The target is a DUF4183 domain-containing protein, or one domain of it, and the binder is a helical miniprotein of 66 residues.

Target sequence: MATKLFKLVVDAVTTTDTDIHPEVENYFYELSETERSGSTVTIPSTLFTDSEGTAVTGNLTTAAANNGYYLLFINGVLQQSSLYTVSVDGSEVVITNADSILVGTPITLVVNNFVPDSDSTTTVTT

Starting binder: HIAKRRLELLPELYKDNPPLSRFAENMLDQFEQAERNSPGFSDKKFEVMEDQMVREFEIYARAQAQ

The predicted pose of the binder on its target:
Amino acid sequence: MATKLFKLVVDAVTTTDTDIHPEVENYFYELSETERSGSTVTIPSTLFTDSEGTAVTGNLTTAAANNGYYLLFINGVLQQSSLYTVSVDGSEVVITNADSILVGTPITLVVNNFVPDSDSTTTVTT
Amino acid sequence: HIAKRRLELLPELYKDNPPLSRFAENMLDQFEQAERNSPGFSDKKFEVMEDQMVREFEIYARAQAQ
Repeated sequence: MATKLFKLVVDAVTTTDTDIHPEVENYFYELSETERSGSTVTIPSTLFTDSEGTAVTGNLTTAAANNGYYLLFINGVLQQSSLYTVSVDGSEVVITNADSILVGTPITLVVNNFVPDSDSTTTVTT
Repeated sequence: HIAKRRLELLPELYKDNPPLSRFAENMLDQFEQAERNSPGFSDKKFEVMEDQMVREFEIYARAQAQ
């Protein structure tokens, strides 16, 4: 009923700074030998569980270029981003130099994307 | 970046605690890689990233004390 009135007010206002915050997705996996090949561990997206404990059924959320970042923890220890790769489509995570990771070790991937994407002025286009 | 200041201090601050010092070095390395690889990040985005990394460090440090 009053929905259109709200849009008119917002579009007429000057540019403002917008608070940004990360939208966070958490993914959990425990190491299994099935995913190890030599010094590399390759984890398909469907072997992760989400923060509600539900198995992932598609691709992982990925960090958008210039708008997101990953954190990866092996047994609670943050890893340098050069030691792992999240595939562009989110279908897998590859960890290199993983020779010493024991079976059952918890691996957590945190995916952050900022909301809103822009942290500068909002441009009025009418 | 002003947001980097805390990350630069932590390795030295914890030099007598190798697990914490190493965690802090990894945070600094990741931040520096983000500076090179995310040229579109604003200072605000770097601040938010640093705040999260420092929080994760505090969680790790608390777990080490138990």

The site spans strands bearing target residues P22, Y69, L71, F73 and F114, with adjoining loops at I20, N66–N67 and G76–Q80, and a helical position at S81. All structures and binding effects here are computed estimates, untested by experiment. Each mutant of the binder is compared with the baseline, the best design so far.

## Mutant 1: F41N/M49W

The F41N/M49W variant is dropped, with far worse predicted binding. Binder F41 originally lies against target N66 through Y69 and F114, and binder M49 against target Y69. The mutant cannot be placed reliably, so its contacts are unknown. Losing the phenyl ring or crowding the site with tryptophan could each be responsible.

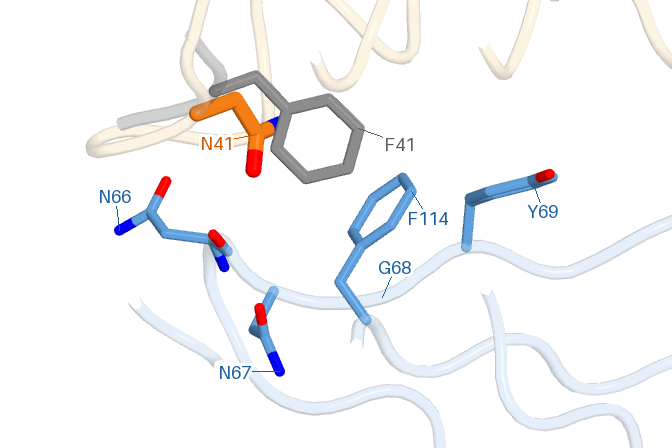
F41N laid onto the earlier design's pose, with the old side chain gray, the new one orange, and target N66, N67, G68, Y69 and F114 blue. Each close-up shows one of several predicted models, with close polar atoms joined by dashes; the text goes by what most predictions agree on, which may be fewer bonds.

## Mutant 2: A34I

The binder is altered by A34I, and its predicted grip tightens. Alanine in helix 2 makes no steady target contact, whereas isoleucine reaches target Y69, probably filling a nonpolar gap beside the ring. Binder Q30 also gains contact with target Q80 and S81 and a hydrogen bond to Y84. A34I joins the baseline.

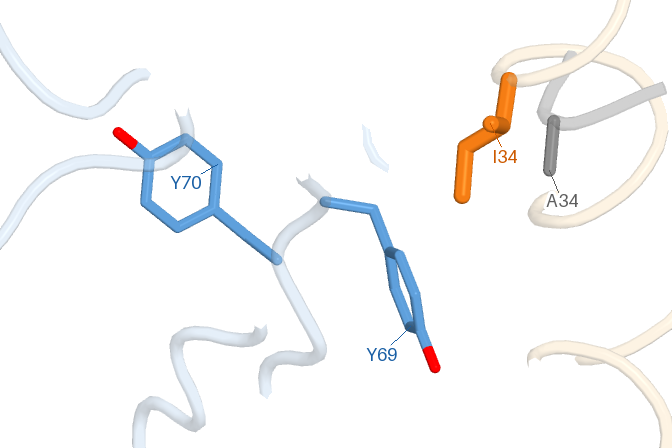
A34I beside target Y69 and Y70.

## Mutant 3: S38N/V48Y

In mutant S38N/V48Y, modeled binding is enhanced. In the binder's loop, S38 only grazes target N66, while asparagine rests against it and hydrogen-bonds to its backbone. In helix 3, tyrosine keeps valine's partners, target P22 and F114, and may cover their rings more fully. Binder Q52 loses its bond to target N112. Either mutation could supply the gain, and both are carried forward.

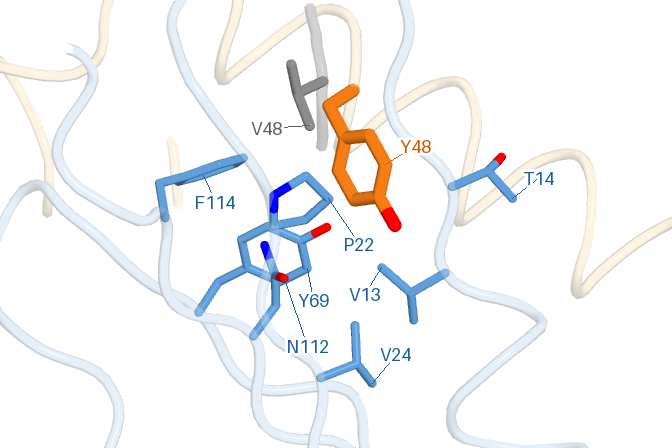
V48Y with target P22, V24, Y69 and F114.

## Mutant 4: F23V/Y60N

For F23V/Y60N, binding is expected to fall sharply. Binder F23 in helix 2 covers target V77 and L78, but valine reaches only V77. Binder Y60 in helix 3 lies against target G76 and V77, which asparagine merely brushes. Both smaller side chains probably leave this nonpolar loop poorly covered, and the baseline stands.

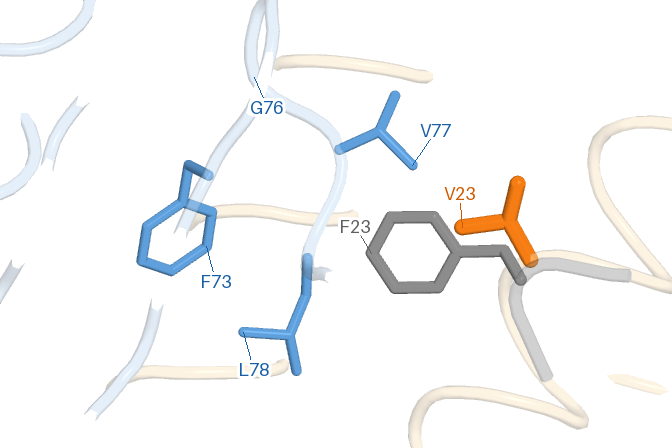
F23V near target F73, G76, V77 and L78.

## Mutant 5: F23W/Y48I

With F23W/Y48I installed, the design is predicted to be an inferior binder. Tryptophan keeps target L78 but trades V77 for F73. Isoleucine retains target P22 and F114 and adds I20. Elsewhere, binder D29 loses target Q80 and binder Q52 loses target L71, suggesting a shifted fit that the new contacts do not repay. Neither mutation is kept.

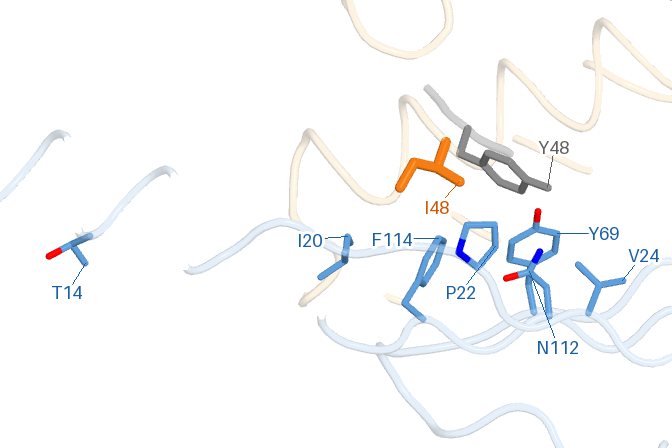
Y48I with target I20, P22 and F114.

## Mutant 6: F23S/N26Y

F23S/N26Y makes the binder's predicted hold far weaker. Serine gives up target L78 and scarcely meets V77. Along helix 2, tyrosine lies against target V77 and Q80 but lacks asparagine's hydrogen bond to the L78 backbone. Losing both nonpolar cover and a backbone anchor plausibly explains the decline, and the pair is discarded.

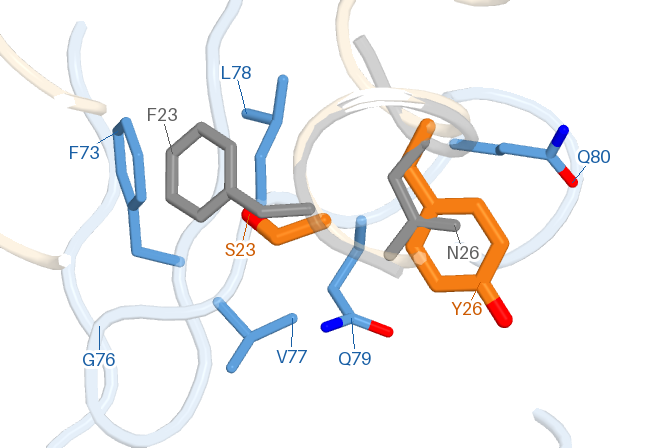
N26Y and F23S along target V77, L78 and Q80.

## Mutant 7: K45E/Y60R

The K45E/Y60R variant is set aside, as it is predicted to bind worse. In helix 3, binder K45 donates hydrogen bonds to target N67 and the N66 backbone. Glutamate cannot donate these, and simply touches target I20 and F114. Arginine replaces tyrosine's broad contact with target G76 and V77 with a bond to the G76 backbone. Either exchange could be costly.

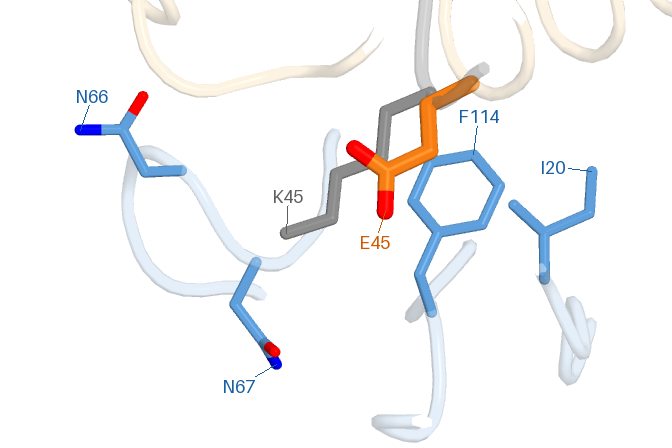
K45E among target I20, N66, N67 and F114.

## Mutant 8: N38T/Y48R

The binder is altered by N38T/Y48R, and its modeled grip loosens greatly. Threonine loses asparagine's bond to the target N66 backbone and only skims that loop. Arginine keeps target F114 but leaves P22, perhaps because a flexible, charged chain matches proline less well than a ring does. The baseline is unchanged.

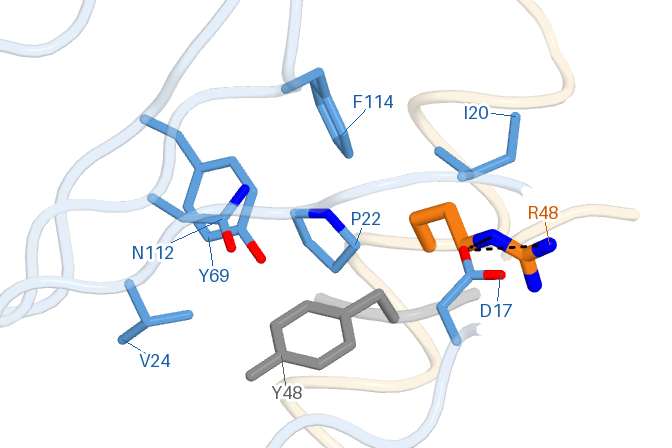
Y48R with target I20, P22 and F114.

## Mutant 9: N38L/Q52M

In mutant N38L/Q52M, predicted binding is greatly diminished. In the baseline, binder N38 bonds to the target N66 backbone, while binder Q52 in helix 3 bonds to target Y69 and rests on Y69 and L71. The nonpolar replacements are ill suited to those bonds, but with no trustworthy placement of the mutant, that explanation stays tentative. Neither is kept.

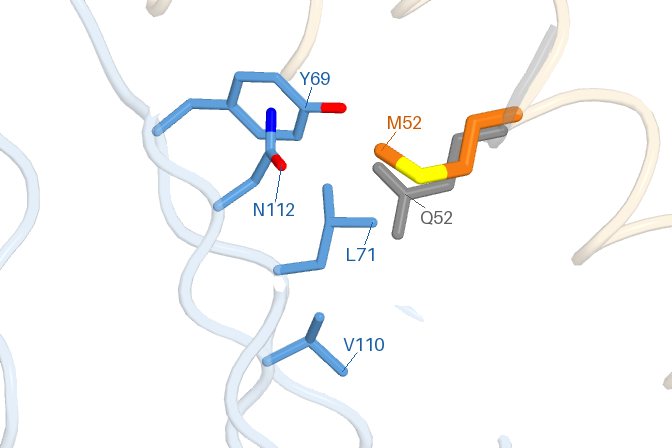
Q52M laid onto the earlier design's pose, with target Y69, L71, V110 and N112.

## Mutant 10: Q33M/Y60Q

For Q33M/Y60Q, binding is expected to fall steeply. Binder Q33 in helix 2 hydrogen-bonds with target Q80, S81 and S82, whereas methionine only leans on the serines. Glutamine at binder position 60 loses target V77 and hardly reaches G76. The polar and nonpolar losses cannot be separated here, and the baseline stays.

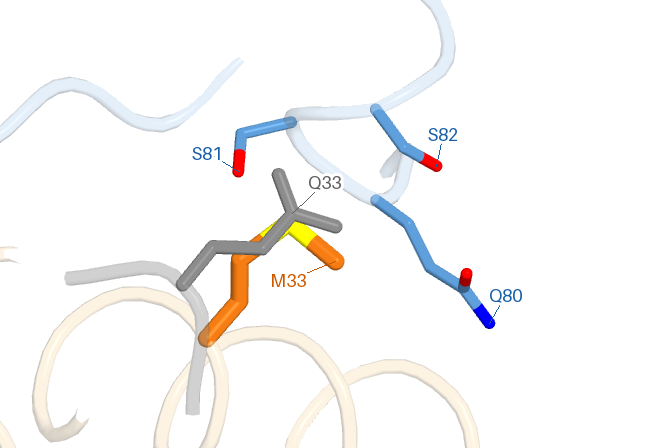
Q33M beside target Q80, S81 and S82.

## Mutant 11: N37E

With N37E installed, the design is predicted to be a roughly equivalent binder. Both side chains at this helix 2 position make only glancing contact near target N66, which may explain the tolerance. Binder Q33 loses bonds to target Q80 and the S81 and S82 backbone at little apparent cost. N37E is not adopted.

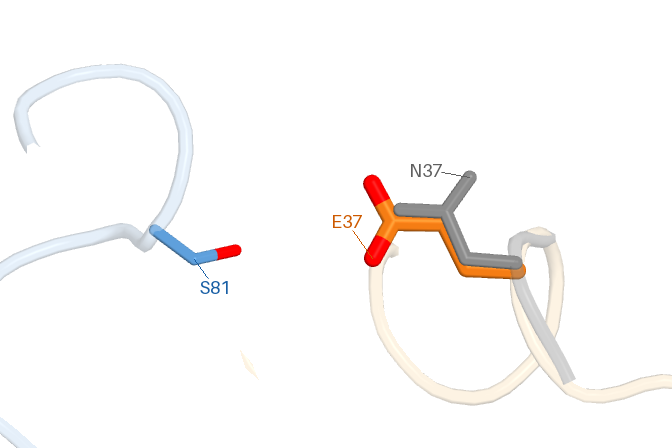
N37E near target S81.

## Mutant 12: Q30M/F41L

Q30M/F41L makes computed binding far worse. Binder Q30 in helix 2 hydrogen-bonds with target Y70, S81 and Y84, while methionine instead lies against target L71 and L78. In the binder's loop, leucine keeps target N66, N67 and F114 but loses G68 and Y69, suggesting that it cannot span the surface as phenylalanine does. Both are discarded, with the blame unresolved.

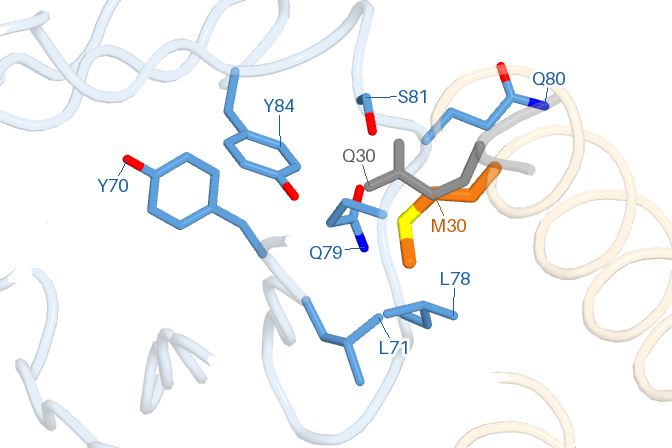
Q30M with target Y70, L71, L78, S81 and Y84.

## Mutant 13: Y60L

The Y60L variant is dropped, with far weaker predicted binding. Leucine loses tyrosine's contact with target V77 and only brushes G76, and binder K45 and M53 lose contacts too. This mutant isolates position 60: hydrophobicity alone is insufficient, and the reach or flat face of tyrosine probably matters.

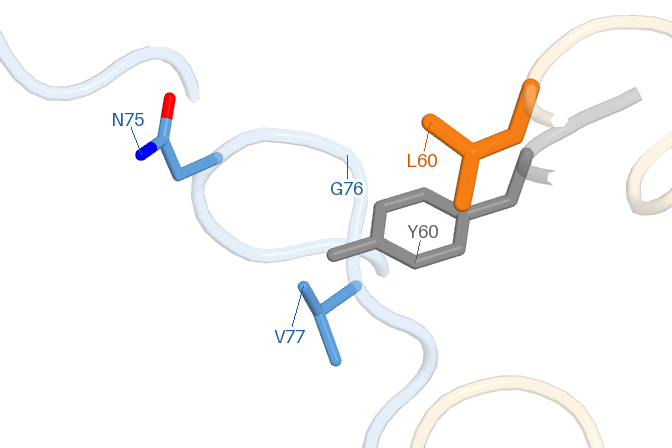
Y60L beside target N75, G76 and V77.

## Mutant 14: Q30E

The binder is altered by Q30E, and its predicted grip stays about as it was. Glutamate keeps the hydrogen bonds to target S81 and gains contact with L78, but loses the bonds to Y70 and Y84. New bonds from binder N26 to target Q80 may compensate. Binder F23 also loses target V77 and L78, so the contacts do not fully explain the even result. The baseline keeps Q30.

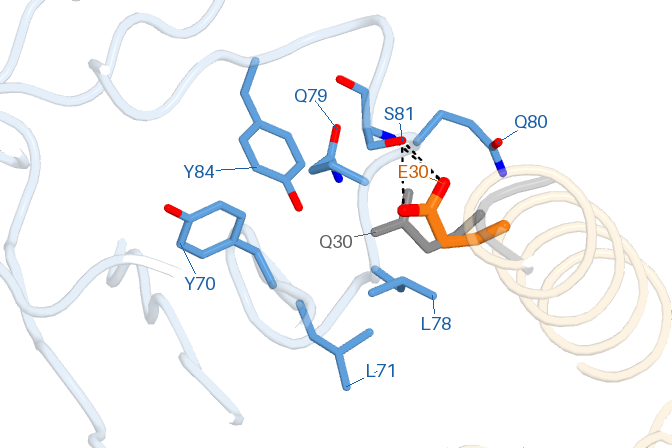
Q30E with target Y70, L78, Q80, S81 and Y84.

## Mutant 15: Q33H/M49V

In mutant Q33H/M49V, predicted binding is enhanced. Histidine exchanges glutamine's wider network for a hydrogen bond and close contact with target S81. In helix 3, valine keeps methionine's contact with target Y69 using a less flexible side chain. Binder N26 and D29 gain bonds to target Q80, while binder N38 and F41 each give up an interaction with target N66. Neither mutation can be credited alone, and both enter the baseline.

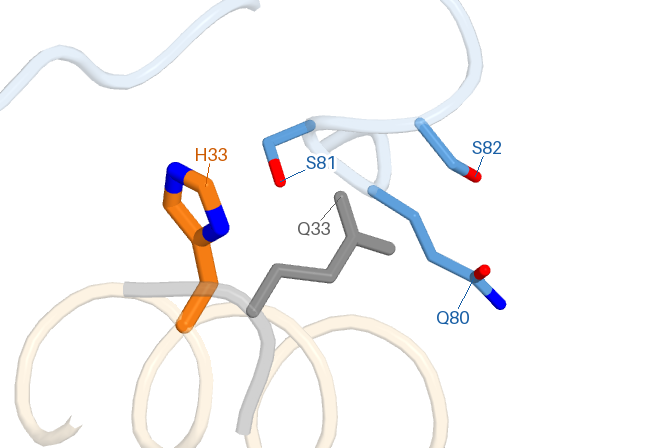
Q33H beside target Q80, S81 and S82.

## Mutant 16: F23L/Y48R

For F23L/Y48R, binding is expected to fall far below the baseline. Leucine retains phenylalanine's partners, target V77 and L78. Arginine keeps target F114 and bonds to the I20 backbone, but loses tyrosine's nonpolar contact with I20 and P22. Binder N26 and D29 lose their bonds to target Q80. Arginine is again suspect, though never tested alone, and neither mutation is kept.

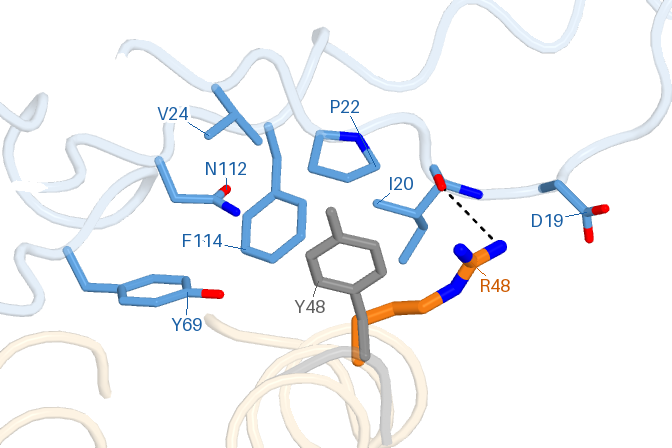
Y48R among target D19, I20, P22 and F114.

## The resulting design

The best design carries Q33H/A34I/S38N/V48Y/M49V. It is predicted to bind far better than the start, with a confidently modeled interface.

Final binder: HIAKRRLELLPELYKDNPPLSRFAENMLDQFEHIERNNPGFSDKKFEYVEDQMVREFEIYARAQAQ

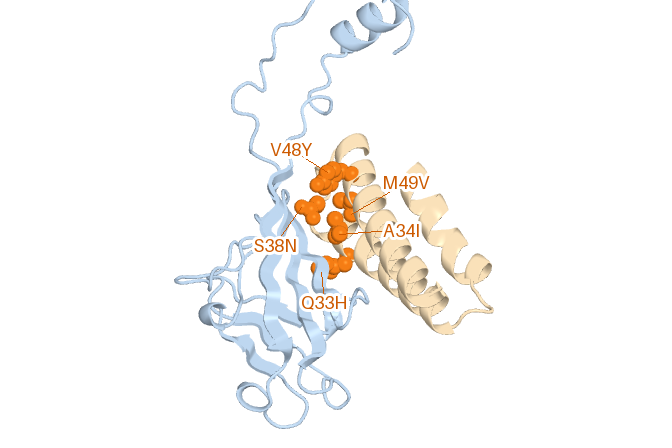
The final complex, with the target pale blue, the binder pale orange, and side chains that differ from the start as orange spheres.

The predictions favor nonpolar cover over the target's strands and its V77–L78 loop. Binder I34, F41 and V49 surround target Y69, and binder Y48 covers target I20, P22 and F114. Binder F23, M27 and Y60 cover the loop. The clearest evidence supports isoleucine over alanine at binder position 34 and tyrosine over leucine at 60. The preference for F23, F41 and Y48 rests on paired mutations.

Around these patches, the predictions favor hydrogen-bonding side chains: binder N26, D29, Q30 and H33 toward target L78–S81, binder N38 and K45 toward target N66–G68, and binder Q52 toward target Y69. Glutamate appears tolerated at binder position 30 or 37. The modeled results argue against shrinking the binder's aromatic residues, enlarging F23 to tryptophan, placing arginine at 48, or making its polar anchors nonpolar, although most of those changes are tested only in pairs.